Seventeen Substitutions on a Helical Minibinder for a YchJ-like Domain

The target is the YchJ-like middle NTF2-like domain-containing protein from Saccharobesus litoralis, possibly one domain of it. The binder is a 75-residue minibinder made mostly of helices.

Target sequence: MYKDKMLVSLSKNMKCPCHSGESYQACCQPFHDNDCHAPTPEKLMRSRYCAYALNKCQYIVDTLVAEQRQNNELSQIEEFAQSVSFKNLTILDTHQSELTQQFGFVTFKVVYQTPDKAFHWMQEKSRFQYTNEQWFYVDGLVTSNNKPIFLGRNESCLCGSTKKFKRCCG
Starting binder sequence: QKYKELIEKALKDKKILRDLAELIESAFKLVTGESVSELIEYMTEEEFKETVKENKEFFAEFLEEGEKVLKERKQ

The starting design sits on the target's N-terminal stretch, from Tyr2 to Pro17, and reaches across to Tyr24, Ala53 and Leu54. Binder Phe28, Phe58, Phe59 and Phe62 gather around target Tyr2, Lys3, Lys5 and Met6. Binder Leu39, Ile40, Tyr42, Met43 and Phe48 cover Leu10, Met14 and their neighbours. Around this greasy core, binder Glu34 forms a salt bridge with target Lys3, while Thr51 and Glu54 hydrogen-bond to target Asn13. The structures and the direction of every binding change are computed predictions, not measurements. At each step, substitutions are made on the reference, meaning the best design so far.

Problem: What happens with M43L and F58Y together? In the binder, loop residue Met43 packs on target Leu10 and Met14, and helix residue Phe58 packs on Tyr2, Lys5 and Met6.

Solution: The pair is far less likely to bind, by the model, so the starting design remains the reference. The variant has no reliable predicted placement, so its new contacts cannot be read. One possible reason is that tyrosine's hydroxyl sits poorly in a greasy patch, but the two substitutions are not separated.

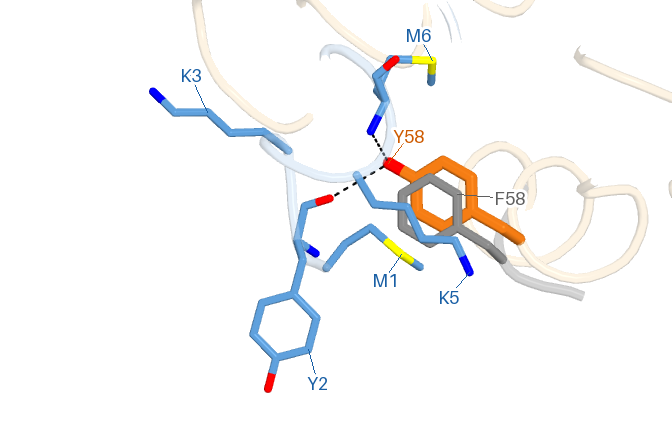
Close-up of F58Y near target Tyr2, Lys3, Lys5 and Met6, with the old side chain gray, the new one orange and the target's residues blue. Throughout, dashed lines are the polar contacts of just the one model drawn; the discussion ignores those that don't recur across predictions.

Problem: Does the salt bridge at binder position 34 matter? E34T replaces a loop glutamate that packs on target Lys3 and pairs with its charge.

Solution: By the model, the variant is about as likely to bind, and the reference stays. Thr34 makes only faint contact with Lys3 and has no charge to offer it. Perhaps this salt bridge adds little because water already satisfies both charges well.

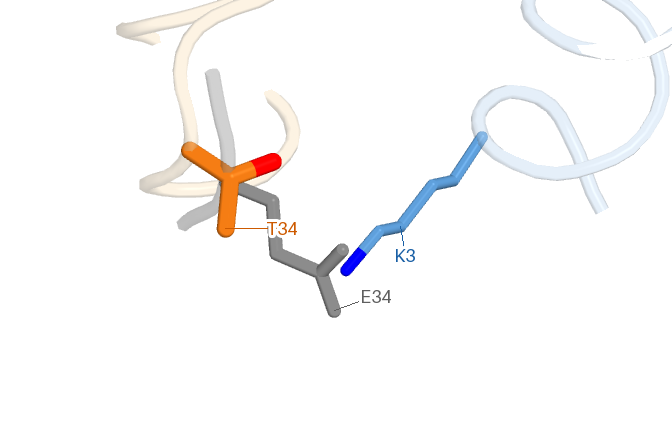
Close-up of E34T beside target Lys3.

Problem: Can the charge at binder position 38 be reversed? E38K changes a residue in helix 3 that packs on target Leu54.

Solution: This one is more likely to bind, by the model, and becomes the reference. Lys38 still packs on Leu54. Nearby, binder Glu41 gains a hydrogen bond to target Ser85 and Tyr42 gains one to the backbone of Phe86, though Tyr42 no longer packs on Met14. Those added polar contacts may account for the gain.

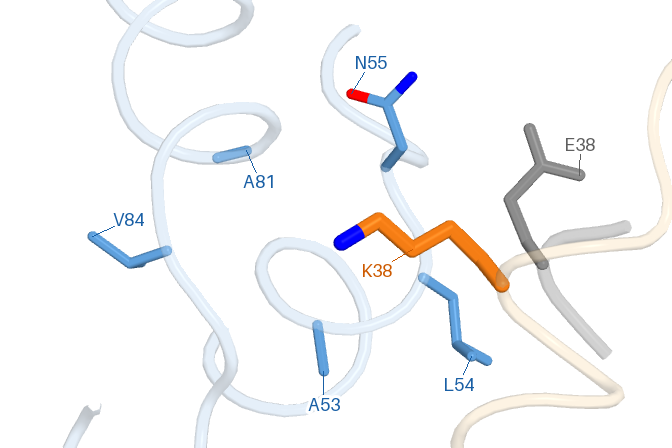
Close-up of E38K among target Ala53, Leu54, Asn55, Ala81 and Val84.

Problem: How does the start of helix 3 take S37P together with K38E? Binder Ser37 has no lasting contact with the target, while Lys38 packs on Leu54. K38E on its own would simply restore the starting design.

Solution: The double variant is far less likely to bind, by the model, and is dropped. Its placement is too uncertain to give contacts. Since glutamate at 38 was workable in the starting design, the proline is a likely contributor, perhaps because it restricts the backbone, but S37P was not tested alone.

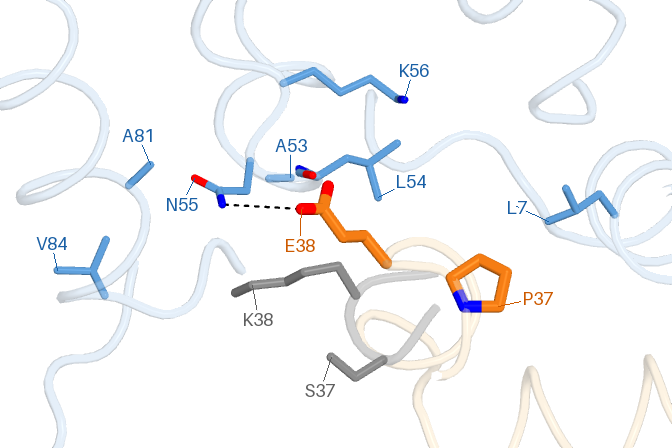
Close-up of S37P and K38E near target Leu7, Ala53, Leu54 and Lys56.

Problem: Is there use for a slightly larger side chain at binder position 31? V31I alters a helix 2 residue that has no lasting contact with the target.

Solution: The model sees no real difference in the likelihood of binding, and the reference is kept. Ile31 also finds no steady contact. Around it, binder Phe28 picks up target Leu7 while Glu34 stops packing on Lys3. The extra carbon probably matters little because it does not reach the target.

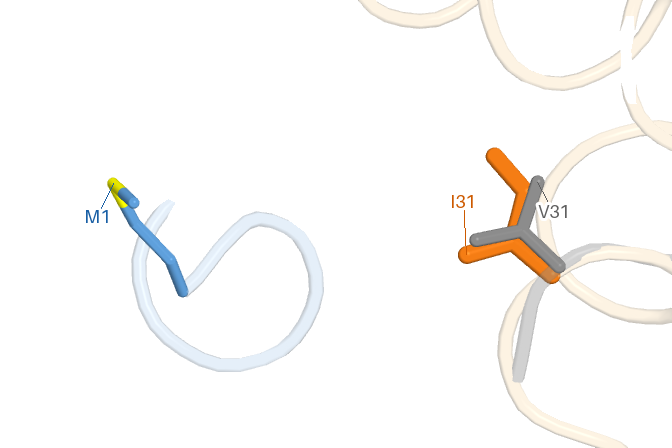
Close-up of V31I with target Met1.

Problem: Could a charged side chain stand in for the aromatic one at binder position 42? In Y42R, the tyrosine being replaced packs on target Pro17, Ala53, Leu54 and Phe86 and hydrogen-bonds to the backbone of Phe86.

Solution: The variant is far less likely to bind, by the model, and the reference holds. Arg42 keeps the hydrogen bond and the packing on Pro17 but loses Ala53, Leu54 and the packing on Phe86. Binder Glu41 also loses its hydrogen bond to Ser85. The likely reason is that arginine cannot replace an aromatic ring's greasy surface here.

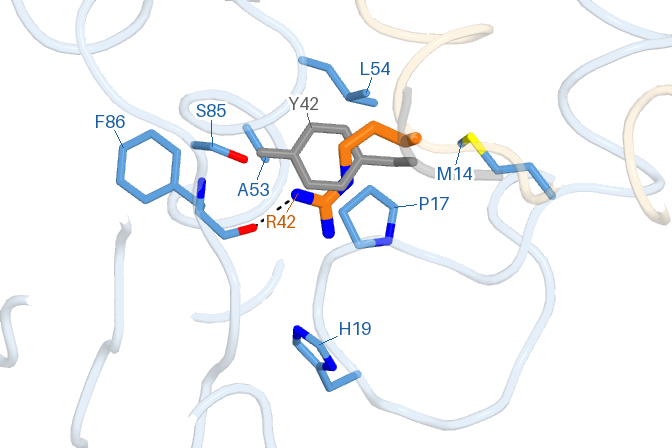
Close-up of Y42R near target Pro17, Ala53, Leu54, Ser85 and Phe86.

Problem: What if binder position 31 carries a full aromatic ring? V31Y starts from the same valine, which has no lasting contact with the target.

Solution: Again the variant is about as likely to bind, by the model, and it is not carried forward. Tyr31 makes no steady contact either, and binder Glu34 loses its packing on Lys3. With valine, isoleucine and tyrosine all scoring alike, this position seems to lie outside the working interface.

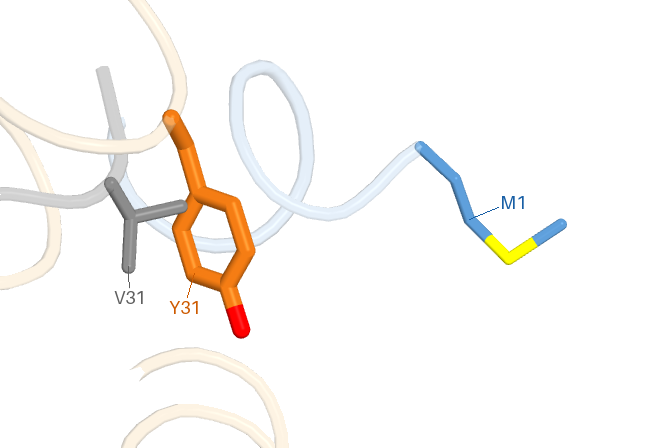
Close-up of V31Y with target Met1.

Problem: How do E34Y and F58N fare as a pair? Binder Glu34 packs on target Lys3 and forms a salt bridge with it, and Phe58 packs on Tyr2, Lys5 and Met6.

Solution: Together they make binding far less likely, by the model, and the reference is unchanged. No dependable placement emerges, so the contacts of Tyr34 and Asn58 are unknown. Swapping a greasy ring for polar asparagine is a plausible cause, though the bulky tyrosine at 34 could share the blame.

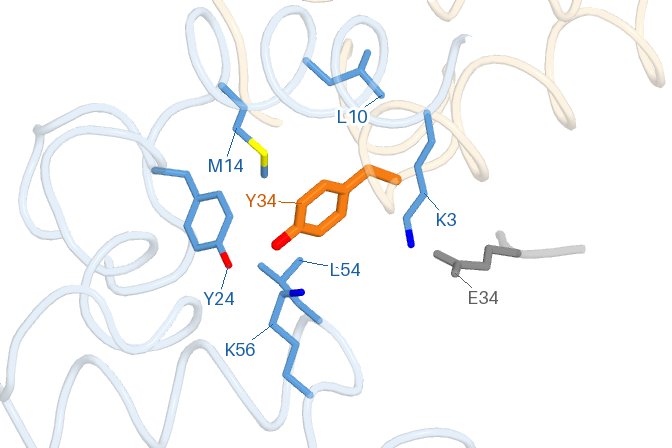
Close-up of E34Y near target Lys3, Leu10, Met14 and Tyr24, with the variant laid onto the earlier design's pose.

Problem: What do E34A and V36T do to the loop before helix 3? Binder Glu34 holds target Lys3 by packing and charge, and Val36 packs on Leu10.

Solution: The pair is far less likely to bind, by the model, and is set aside. Ala34 only grazes Lys3, and Thr36 has no steady contact. Lys38 gains a hydrogen bond to the backbone of target Ala81, but Tyr42 no longer packs on Pro17. As E34T changed little, losing greasy contact at 36 may weigh more, though V36T was not isolated.

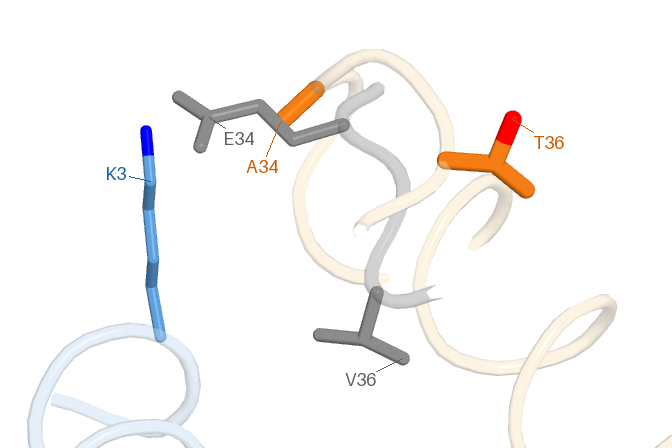
Close-up of E34A and V36T near target Lys3, with the old binder laid onto the new pose.

Problem: Does the shape of the greasy side chain at binder position 39 matter? L39M replaces a helix 3 leucine that packs on target Leu10, Met14, Tyr24 and Leu54.

Solution: The variant is more likely to bind, by the model, and becomes the new reference. Met39 keeps Leu10, Met14 and Tyr24, adds Ser11 and gives up Leu54. Methionine's longer, more flexible chain may fit this patch better while staying greasy.

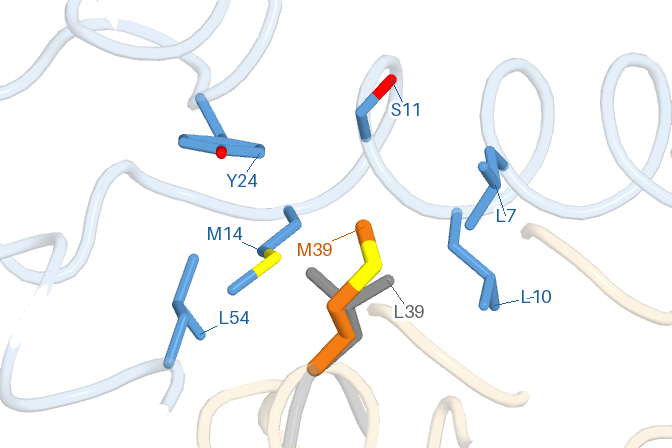
Close-up of L39M among target Leu10, Ser11, Met14, Tyr24 and Leu54.

Problem: Can a change at the very end of the chain be felt? Q1H alters the binder's first residue, which has no lasting contact with the target.

Solution: Binding is about as likely as before, by the model, and the reference does not move. His1 makes no steady contact either, which fits a residue too far away to matter.

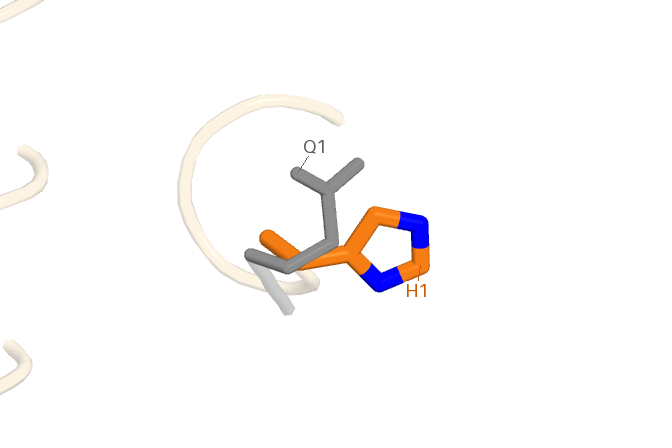
Close-up of Q1H, with no target residue close enough to be drawn.

Problem: Is there room for one more carbon at binder position 55? N55Q keeps the same amide group on a loop residue that only lightly brushes target Lys5 and Ser9.

Solution: The variant is far less likely to bind, by the model, so Asn55 stays. Gln55 brushes the same two residues. Elsewhere, binder Thr51 gains packing on Asn13 and Phe48 loses its packing on Leu10. These modest shifts do not fully explain so large a drop. The longer side chain may disturb the loop itself.

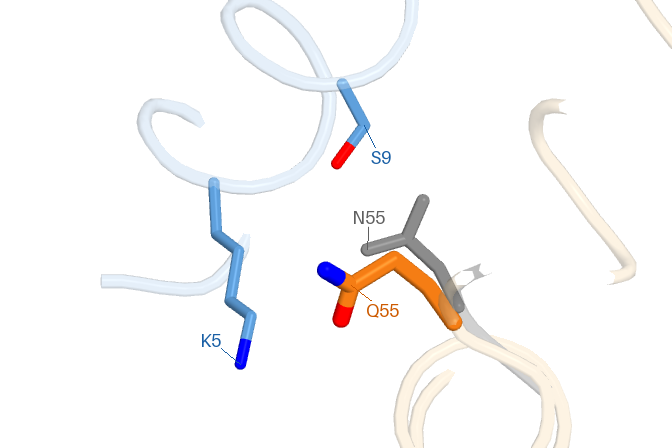
Close-up of N55Q near target Lys5 and Ser9.

Problem: Would a larger greasy side chain at binder position 36 help? V36F replaces a loop valine that packs on target Leu10.

Solution: By the model, this is far less likely to bind, and the reference stands. Phe36 reaches both Met6 and Leu10, and neighbours gain too: Val31 packs on Tyr2, Met39 on Leu54, and Lys38 hydrogen-bonds to the backbone of Ala81. Phe48, however, loses Leu10. The ring may simply be too big here, so that added contacts come at the cost of the fit.

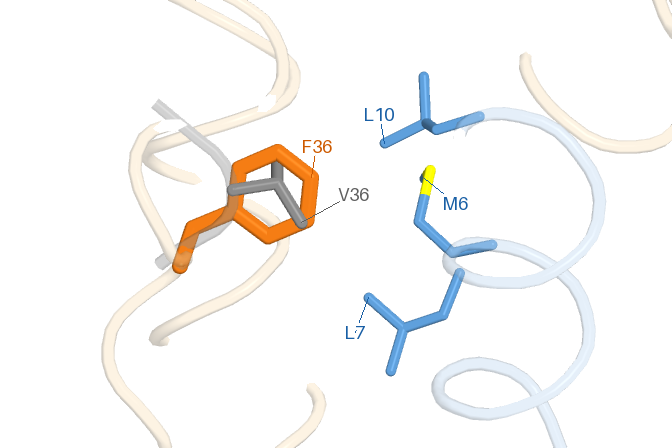
Close-up of V36F near target Met6, Leu7 and Leu10.

Problem: Does binder position 38 need a charge, or would a small greasy residue do? K38V replaces the lysine that packs on target Leu54.

Solution: The variant is far less likely to bind, by the model, and Lys38 is kept. Its placement is not dependable, so Val38's contacts are unknown. Glutamate was workable here and lysine better, so the site may favor a long, charged side chain over a short greasy one.

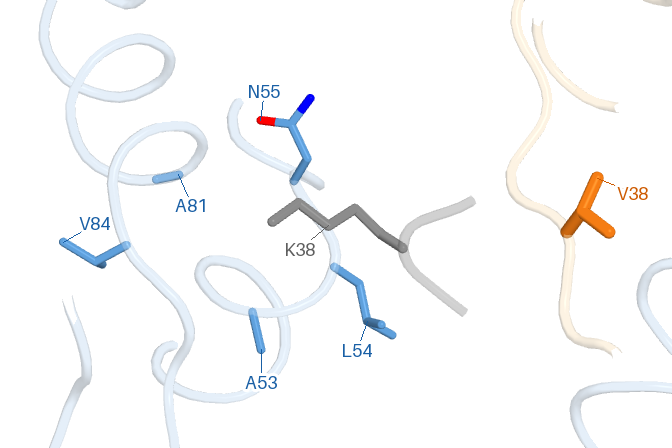
Close-up of K38V near target Ala53, Leu54, Asn55, Ala81 and Val84, with the variant laid onto the earlier design's pose.

Problem: What becomes of helix 4 with T51I and E54A together? Binder Thr51 packs on target Ser9 and Leu10 and hydrogen-bonds to Asn13, and Glu54 also hydrogen-bonds to Asn13.

Solution: The pair is far less likely to bind, by the model, and the reference remains. The new contacts cannot be read with any confidence. Neither isoleucine nor alanine has a side chain able to hydrogen-bond with Asn13, which is a likely reason, though the two effects are not separated.

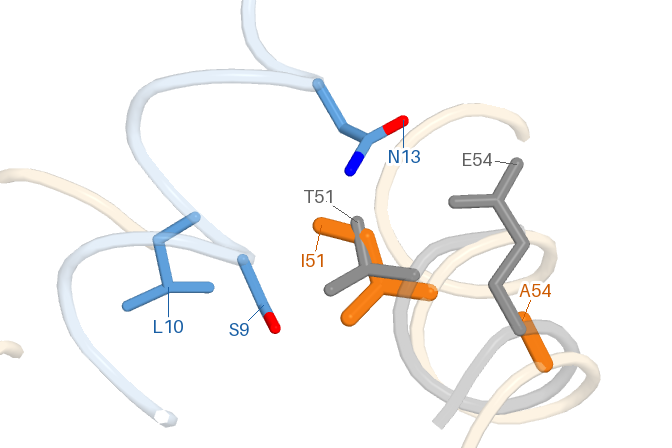
Close-up of T51I and E54A near target Ser9, Leu10 and Asn13.

Problem: Can substitutions away from the interface matter? K14P and S26K both fall in helix 2 of the binder, and neither original residue has a lasting contact with the target.

Solution: Together they are more likely to bind, by the model, and both are carried into the new reference. Pro14 and Lys26 make no steady contact either, so the interface does not explain the gain. An effect on the binder's own fold is possible, and neither substitution can be credited alone.

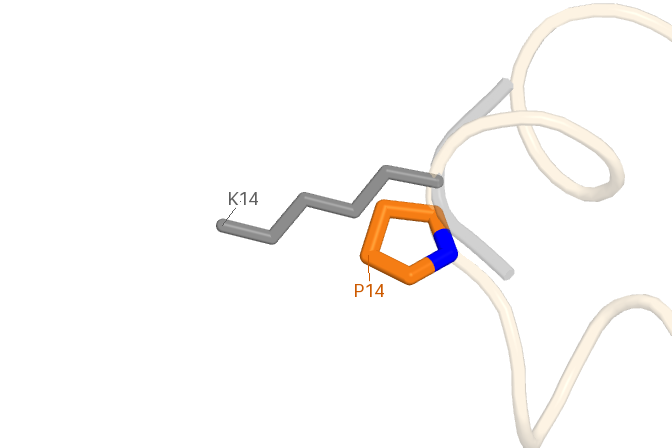
Close-up of K14P, with no target residue close enough to be drawn.

Problem: What follows from E50R and E65G? Binder Glu50, in helix 4, only skims target Asn13, while Glu65, in helix 5, packs on Tyr2.

Solution: The model rates the pair about as likely to bind, and the reference is retained. Arg50 hydrogen-bonds to both the side chain and backbone of Asn13, and Thr51 now packs there too. Gly65 has no steady contact, and Thr32 loses Lys3. Gains and losses may cancel, but the pair does not show which substitution does what.

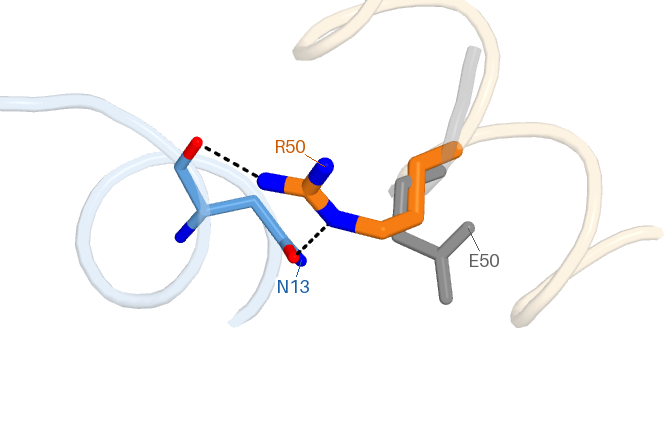
Close-up of E50R beside target Asn13.

The best design is therefore the starting binder with K14P, S26K, E38K and L39M. By the model, it is far more likely to bind than the starting design.

Final binder sequence: QKYKELIEKALKDPKILRDLAELIEKAFKLVTGESVSKMIEYMTEEEFKETVKENKEFFAEFLEEGEKVLKERKQ

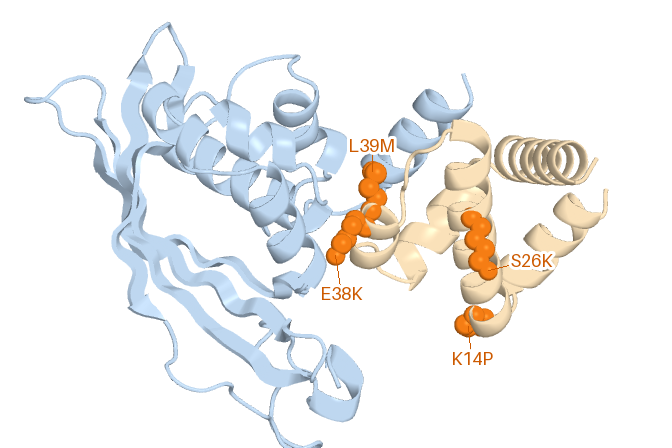
The whole final complex, with the target pale blue, the binder pale orange and the side chains that differ from the start shown as orange spheres.

What does this target want from a binder? The predictions favor a greasy surface over its N-terminal stretch. Around target Tyr2 and Met6, the final design relies on phenylalanines at 28, 58, 59 and 62. Both pairs that altered Phe58 did badly, so keeping it is prudent, though neither pair isolates it.

Around Leu10, Met14 and Tyr24, a flexible greasy side chain at 39 is favored, with methionine ahead of leucine. Position 36 suits a small greasy residue: phenylalanine is clearly disfavored, and threonine is suspect from a pair. Position 42 needs its aromatic ring, since arginine kept the hydrogen bond to Phe86 but lost much of the packing.

At 38, beside Leu54, a long charged side chain is favored, lysine over glutamate, and valine is best avoided. Near Asn13, hydrogen-bonding side chains at 51 and 54 look worth keeping, although they were only changed together. Asn55 should stay, even though its contacts do not show why.

Some positions are forgiving. Position 31 accepts valine, isoleucine or tyrosine, histidine is tolerated at position 1, and the salt bridge from Glu34 to Lys3 appears dispensable when threonine replaces it. Proline at 37 is a risk, while the gain from K14P and S26K is a reminder that residues away from the interface can also count.